A tyrosine on a strand of the target, a bacterial DUF4867 domain-containing protein, was the landmark of this site: its backbone hydrogen-bonded directly to the backbone of a 63-residue helical minibinder.

Target sequence: MSNFDEIKKANPDKTIYDVNSDEFADFGLVYKQYDLSKVTSYMDSQVKIPSDHNDYIPDDETIENDAAIKQIAADVYAGMPISAGPCMGQSTSFSAIEFHQGSEVNITFTDVVMVLGKRQDIHNYEYNAEEHAKLFFVPRGTVFEMYSDTLHYSPCKVDDSGFKAIVMVLQGTNQPLPDGFKATNKMIVKQNKFQMAHAVRTDKIAQGILPGVKGKLIDIKPIQN

Starting binder: MEYEEAMALLREVFSEYNSGDDAIFNALVDKLRSLSDGDLERVFEEMSPVQLRYFLKRLRKRR

All structures and effects here came from comparing computer predictions, and none was measured. Each mutant was built on the best design so far, called the reference, and replaced it only by improving on it.

## Valine 50 to leucine

For the valine 50 to leucine mutant, predicted affinity declined. Valine, in the binder's fourth helix, had nestled among target Gln46, Val47, Ile57, Asp60 and Pro86, with a backbone hydrogen bond to Gln46. Leucine kept only Val47 and Ile57, and neighbouring binder residues lost contacts too, suggesting that its bulk pushed the helix away.

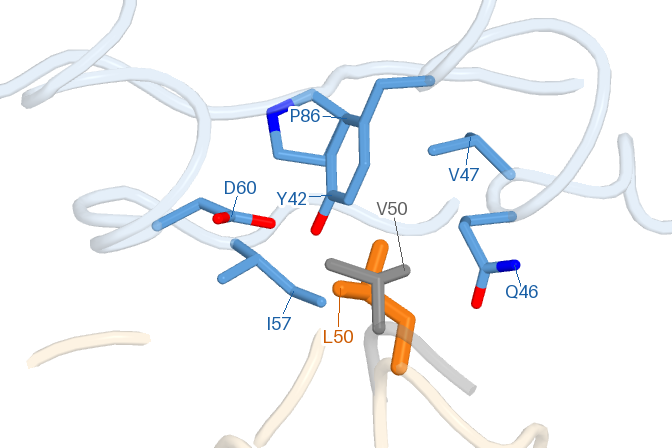
Valine 50 (gray) to leucine (orange), with target residues including Gln46, Val47 and Ile57 in blue. Dashes in these pictures mark polar contacts in a single prediction; a bond that most other predictions lack is treated as absent in the text.

## Glycine 20 to tyrosine

The computed effect of glycine 20 to tyrosine was favorable for binding. This loop glycine had only grazed target Gln175 and Pro176. Tyrosine lay against Pro58, Asp59, Asn174 and Gln175 and hydrogen-bonded to Asp59, apparently filling unused space. It was carried forward.

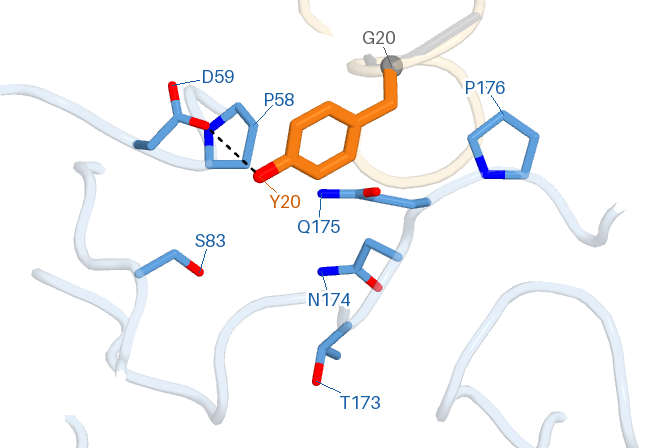
Glycine 20 to tyrosine, with target Pro58, Asp59, Asn174 and Gln175.

## Valine 50 to asparagine

Relative to the reference, valine 50 to asparagine seemed to leave modelled complex formation unaffected. Asparagine preserved the backbone bond to target Gln46 and traded packing with Ile57 and Pro86 for a hydrogen bond to Asp60, plausibly an even exchange. Valine stayed.

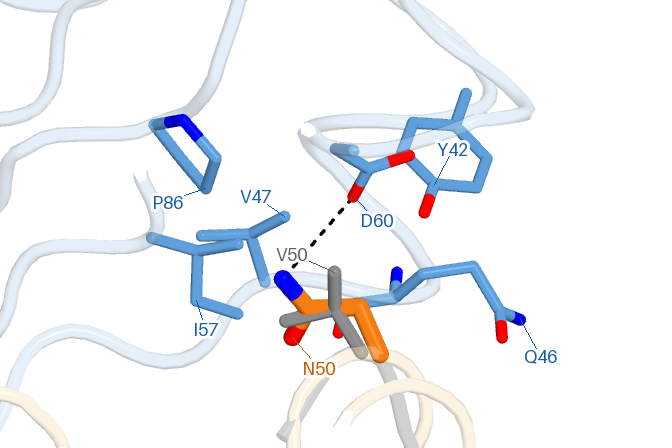
Valine 50 to asparagine, near target Gln46, Val47 and Asp60.

## Positions 11, 16 and 50

The binder bearing arginine 11 to lysine, glutamate 16 to proline and valine 50 to alanine was predicted to engage the target more tightly than the reference. In the first helix, Lys11 still touched target His53 but lacked arginine's salt bridge to Asp52. In the loop, Glu16 had bonded to target Tyr153, Lys193 and Lys204 while sitting near the like-charged Glu98; proline rested against Asn54 and Tyr56 instead. Ala50 kept just the backbone bond to target Gln46.

Proline may have stiffened the loop and relieved repulsion, but no single substitution could be credited. All three were carried forward.

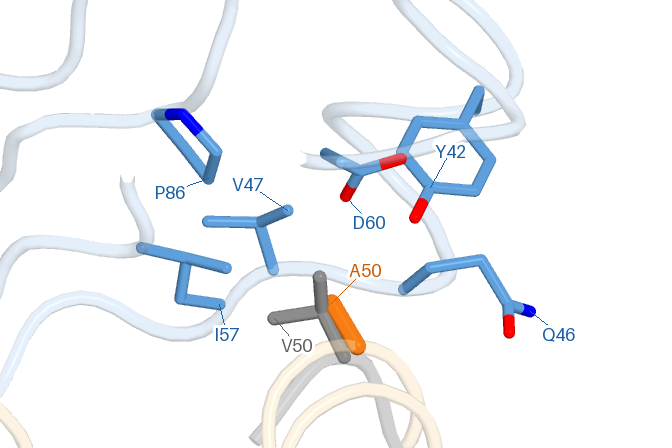
Valine 50 to alanine, with target Gln46, Val47, Ile57 and Pro86.

## Arginine 53 to lysine

For the arginine 53 to lysine mutant, predicted affinity held steady. Arginine, in the fourth helix, had hydrogen-bonded to target Tyr42 and Gln46. Lysine kept Tyr42 and exchanged Gln46 for Thr62 and a salt bridge to Asp60, so either cation found partners. Arginine remained.

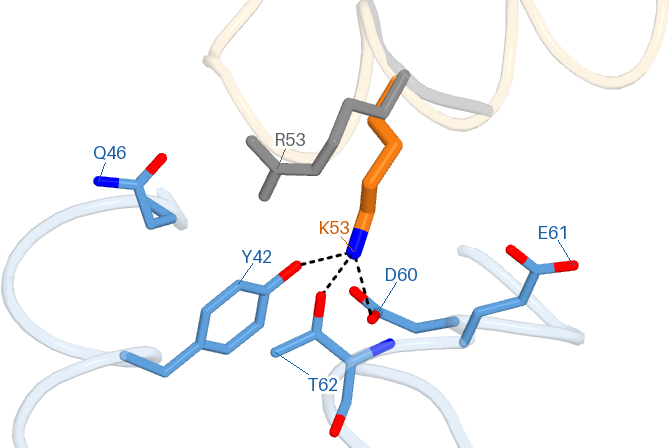
Arginine 53 to lysine, among target Tyr42, Gln46, Asp60 and Thr62.

## Tyrosine 20 to phenylalanine

Tyrosine 20 to phenylalanine came out as unfavorable for predicted binding. The ring touched the same target residues, but without the hydroxyl it could not hydrogen-bond to Asp59. Binder Lys57 also lost its bond to that residue's backbone. Packing alone apparently did not account for tyrosine's value.

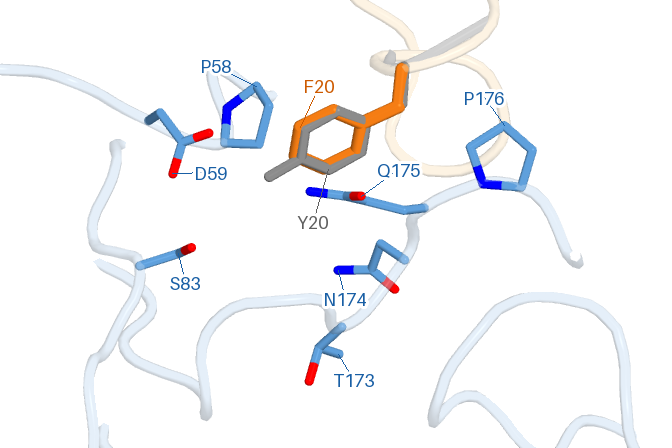
Tyrosine 20 to phenylalanine, beside target Pro58, Asp59 and Gln175.

## Tyrosine 20 to glutamine

Compared with the reference, tyrosine 20 to glutamine seemed to disfavor the modelled complex. Glutamine retained target Pro58 and Gln175 and bonded to the Thr173 backbone, but gave up Asp59 and Asn174. A flexible polar group was seemingly no substitute for a hydroxyl held on a rigid ring.

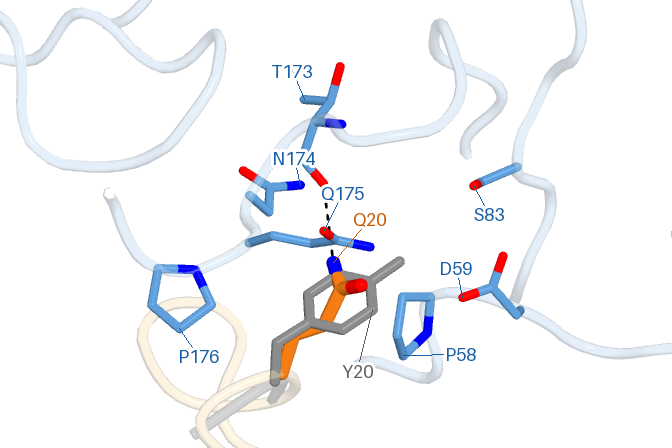
Tyrosine 20 to glutamine, with target Pro58, Asp59, Thr173 and Gln175.

## Positions 14, 15 and 53

With phenylalanine 14 to leucine, serine 15 to threonine and arginine 53 to leucine, the binder was expected to hold the target less tightly than the reference. Leu14, in the first helix, kept the backbone bond to target Tyr56 but no longer reached Ile57. Loop position 15 stayed peripheral, while Leu53 lost the hydrogen bonds to target Tyr42 and Gln46. The losses at either 14 or 53 could have been responsible.

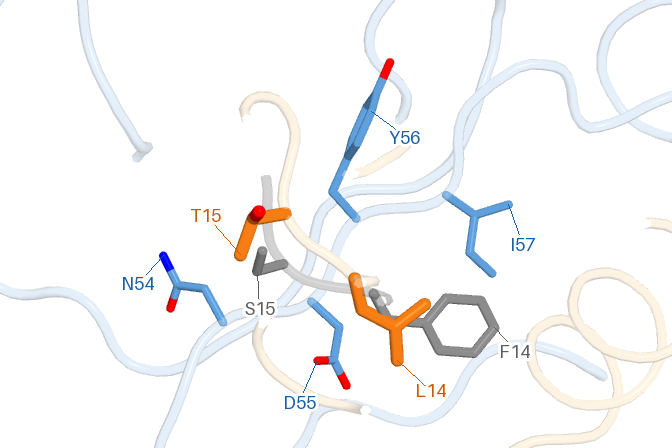
Phenylalanine 14 to leucine and serine 15 to threonine, along target Asn54 through Ile57.

## Tyrosine 17 to aspartate

For the tyrosine 17 to aspartate mutant, computed affinity improved. The loop tyrosine had leaned on target Val189, Lys190 and Ile209. Aspartate shed that packing, kept the backbone hydrogen bond to Lys190 and formed a salt bridge with Lys204. This lysine-rich patch probably suited a negative charge better than a ring. The mutant became the reference.

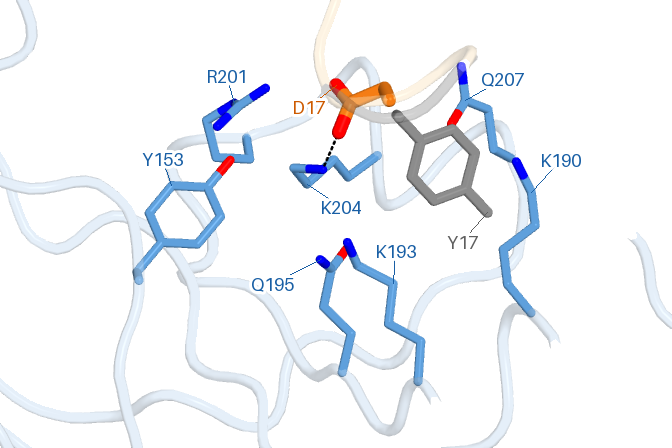
Tyrosine 17 to aspartate, with target Lys190, Lys193 and Lys204.

## Positions 19, 20 and 49

Together, serine 19 to leucine, tyrosine 20 to threonine and proline 49 to asparagine were strongly unfavorable for predicted binding. Leu19 still touched target Tyr56, and Asn49, in the fourth helix, added a hydrogen bond to Gln46. Thr20 engaged target Asn174 through Pro176 but abandoned Pro58 and Asp59. That loss was a likely contributor, though it was not isolated.

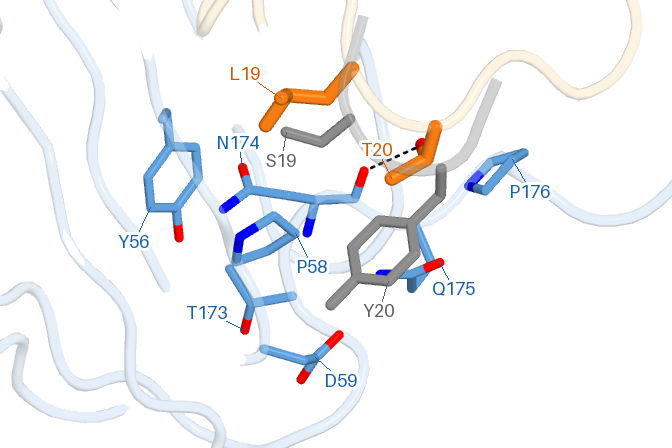
Tyrosine 20 to threonine and serine 19 to leucine, near target Tyr56, Pro58 and Gln175.

## Arginine 53 to lysine, revisited

Against the reference now containing Asp17, arginine 53 to lysine again seemed to leave predicted complex formation unchanged. As before, lysine kept its bond to target Tyr42 and swapped Gln46 for Thr62 and Asp60. It was not adopted.

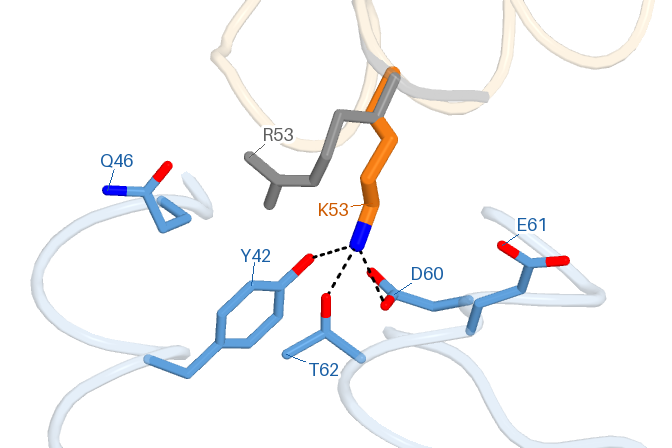
Arginine 53 to lysine, with target Tyr42, Asp60 and Thr62.

## Positions 18, 51 and 53

The binder carrying asparagine 18 to histidine, glutamine 51 to leucine and arginine 53 to lysine was modelled as binding about as tightly as the reference. His18, in the loop, merely brushed target Lys190 and Gln207. Leu51, in the fourth helix, stayed against target Ile57 but lost glutamine's hydrogen bond to Asp55, and Lys53 repeated its earlier exchange. The Asp55 bond was either dispensable or compensated.

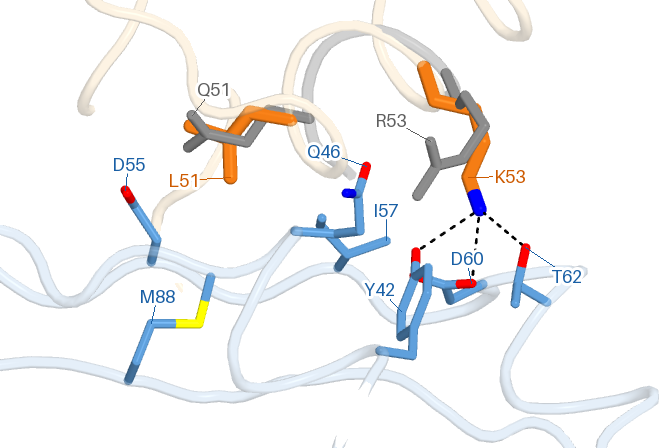
Arginine 53 to lysine and glutamine 51 to leucine, with target Tyr42, Asp55, Ile57 and Asp60.

## Serine 19 to lysine

For the serine 19 to lysine mutant, expected affinity fell. Lysine maintained the loop's contact with target Tyr56 and reached Asn174, but brought its positive charge close to target Lys193. Repulsion probably outweighed the added packing.

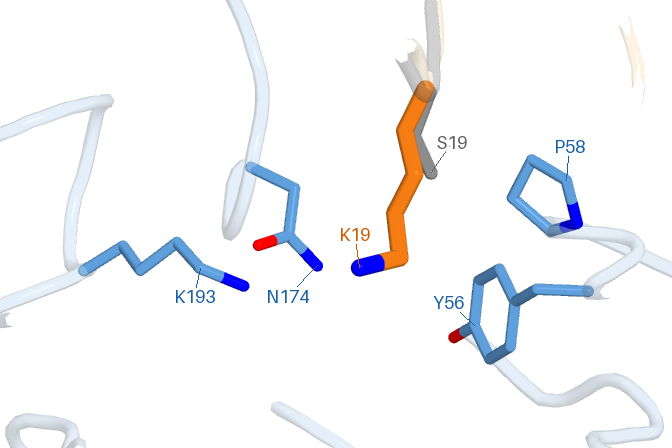
Serine 19 to lysine, near target Tyr56, Asn174 and Lys193.

## Lysine 11 to arginine

The effect of reverting lysine 11 to arginine was neutral for predicted binding. Arginine kept target His53 and restored the salt bridge to Asp52 without evident benefit, so lysine stayed. This suggested that the earlier triple mutant owed its gain to Pro16, Ala50 or both.

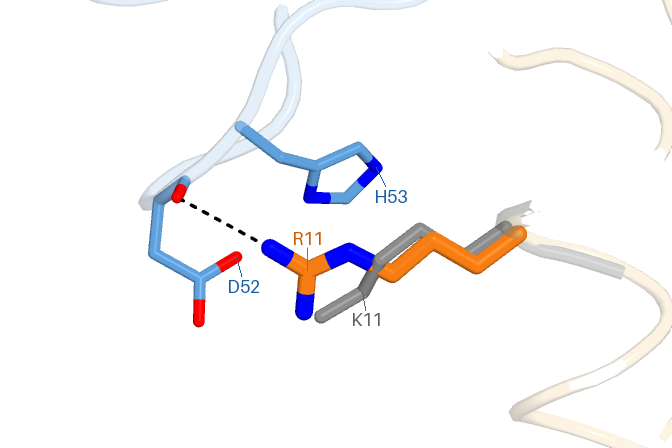
Lysine 11 to arginine, beside target Asp52 and His53.

## Positions 20, 54 and 57

Relative to the reference, tyrosine 20 to leucine, tyrosine 54 to arginine and lysine 57 to arginine seemed to disfavor the computed complex heavily. Leu20 lost touch with target Asp59. In the fourth helix, Arg54 gave up target Pro58 while forming a salt bridge to Asp59, and Arg57 gained one to Glu61. The new charge pairs apparently could not replace what the tyrosines had supplied.

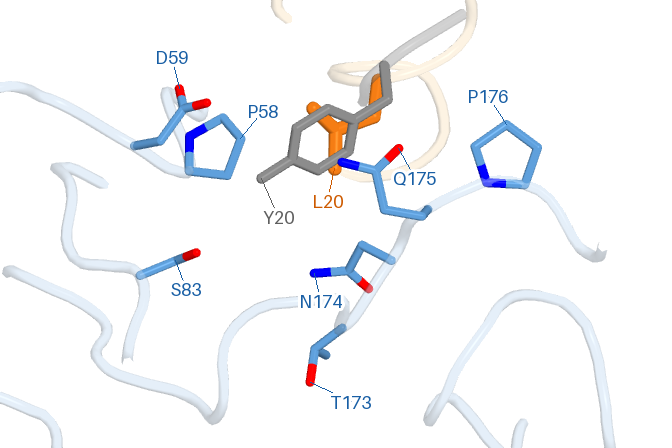
Tyrosine 20 to leucine, with target Pro58, Asp59, Asn174 and Gln175.

## Tyrosine 54 to leucine

The binder bearing only tyrosine 54 to leucine was predicted to engage the target less tightly than the reference. Tyrosine had spanned target Ile57 and Pro58, whereas leucine reached just Ile57. Aromatic rings often stack well against proline, which could explain the preference.

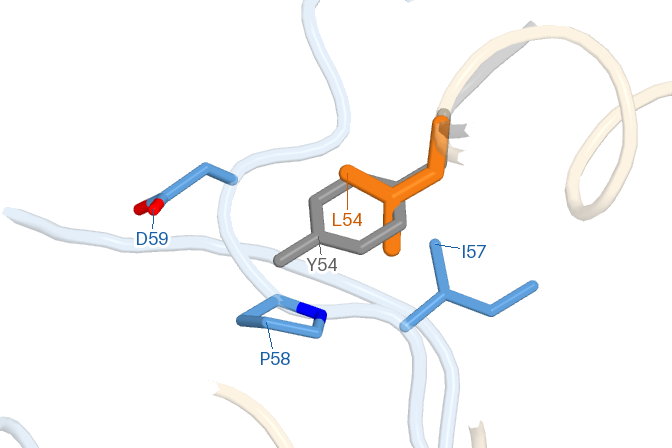
Tyrosine 54 to leucine, beside target Ile57, Pro58 and Asp59.

## Phenylalanine 14 to tyrosine

For the phenylalanine 14 to tyrosine mutant, modelled affinity stayed about level. Both rings covered target Asp55 and Ile57, the backbone bond to Tyr56 persisted, and the hydroxyl found no target partner. Binder Lys57 lost its bond to the target Asp59 backbone at no apparent cost. Phenylalanine was retained.

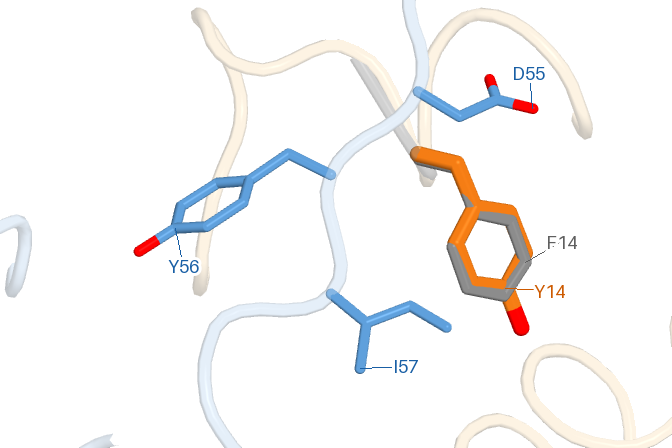
Phenylalanine 14 to tyrosine, with target Asp55, Tyr56 and Ile57.

## Positions 3, 16 and 20

The combination of tyrosine 3 to phenylalanine, proline 16 to aspartate and tyrosine 20 to aspartate was highly unfavorable for computed binding. Position 3, in the first helix, made no lasting target contact either way. Asp16 left the target's Asn54 to Tyr56 stretch and paired with Lys193, close to the negative Glu98. Asp20 held only target Gln175. The two loop substitutions were the likely cause, in unknown proportions.

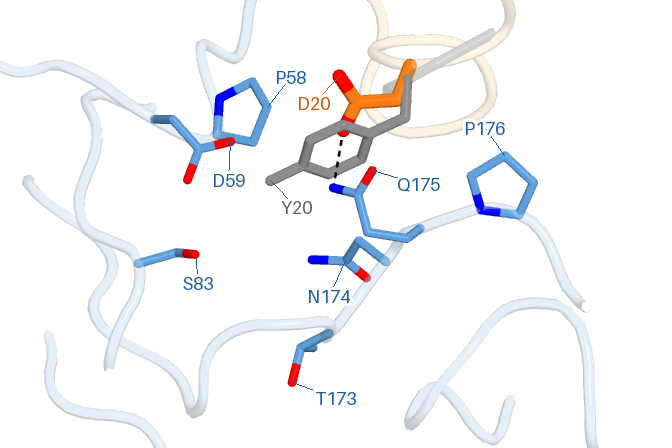
Tyrosine 20 to aspartate, with target Pro58, Asp59 and Gln175.

## What the predictions favored

The best design overall combined arginine 11 to lysine, glutamate 16 to proline, tyrosine 17 to aspartate, glycine 20 to tyrosine and valine 50 to alanine. Its predicted binding was far better than that of the starting design, with a confidently modelled interface.

Final binder: MEYEEAMALLKEVFSPDNSYDDAIFNALVDKLRSLSDGDLERVFEEMSPAQLRYFLKRLRKRR

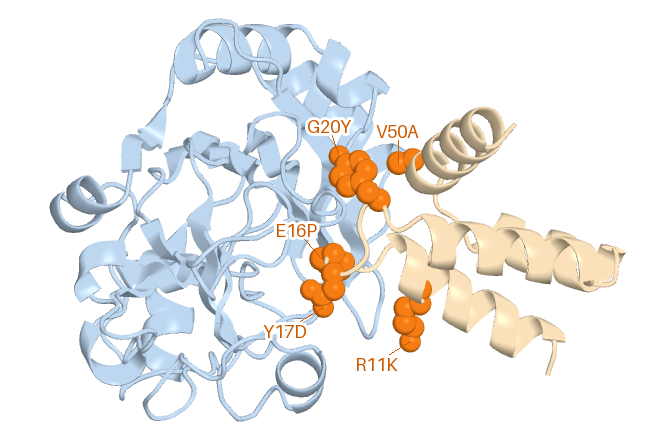
The final complex, with the target pale blue, the binder pale orange and the substituted side chains as orange spheres.

The predictions favored a binder that covered the target from Asn54 to Asp59 with rings: phenylalanine or tyrosine at 14, tyrosine at 54 and, most clearly, tyrosine at 20, where both ring and hydroxyl seemed to matter. They also favored aspartate at 17, facing target Lys204. Proline at 16 and alanine at 50 were supported only as part of a combination. Backbone hydrogen bonds from binder positions 14 and 50 to target Tyr56 and Gln46 ran through every reference, while binder positions 11 and 53 accepted either lysine or arginine.

The predictions argued against leucine at 50 or 54, a positive charge at 19 near target Lys193, and every tested replacement for Tyr20. An extra salt bridge alone was no guarantee of better predicted binding, especially when ring contacts were given up along with it.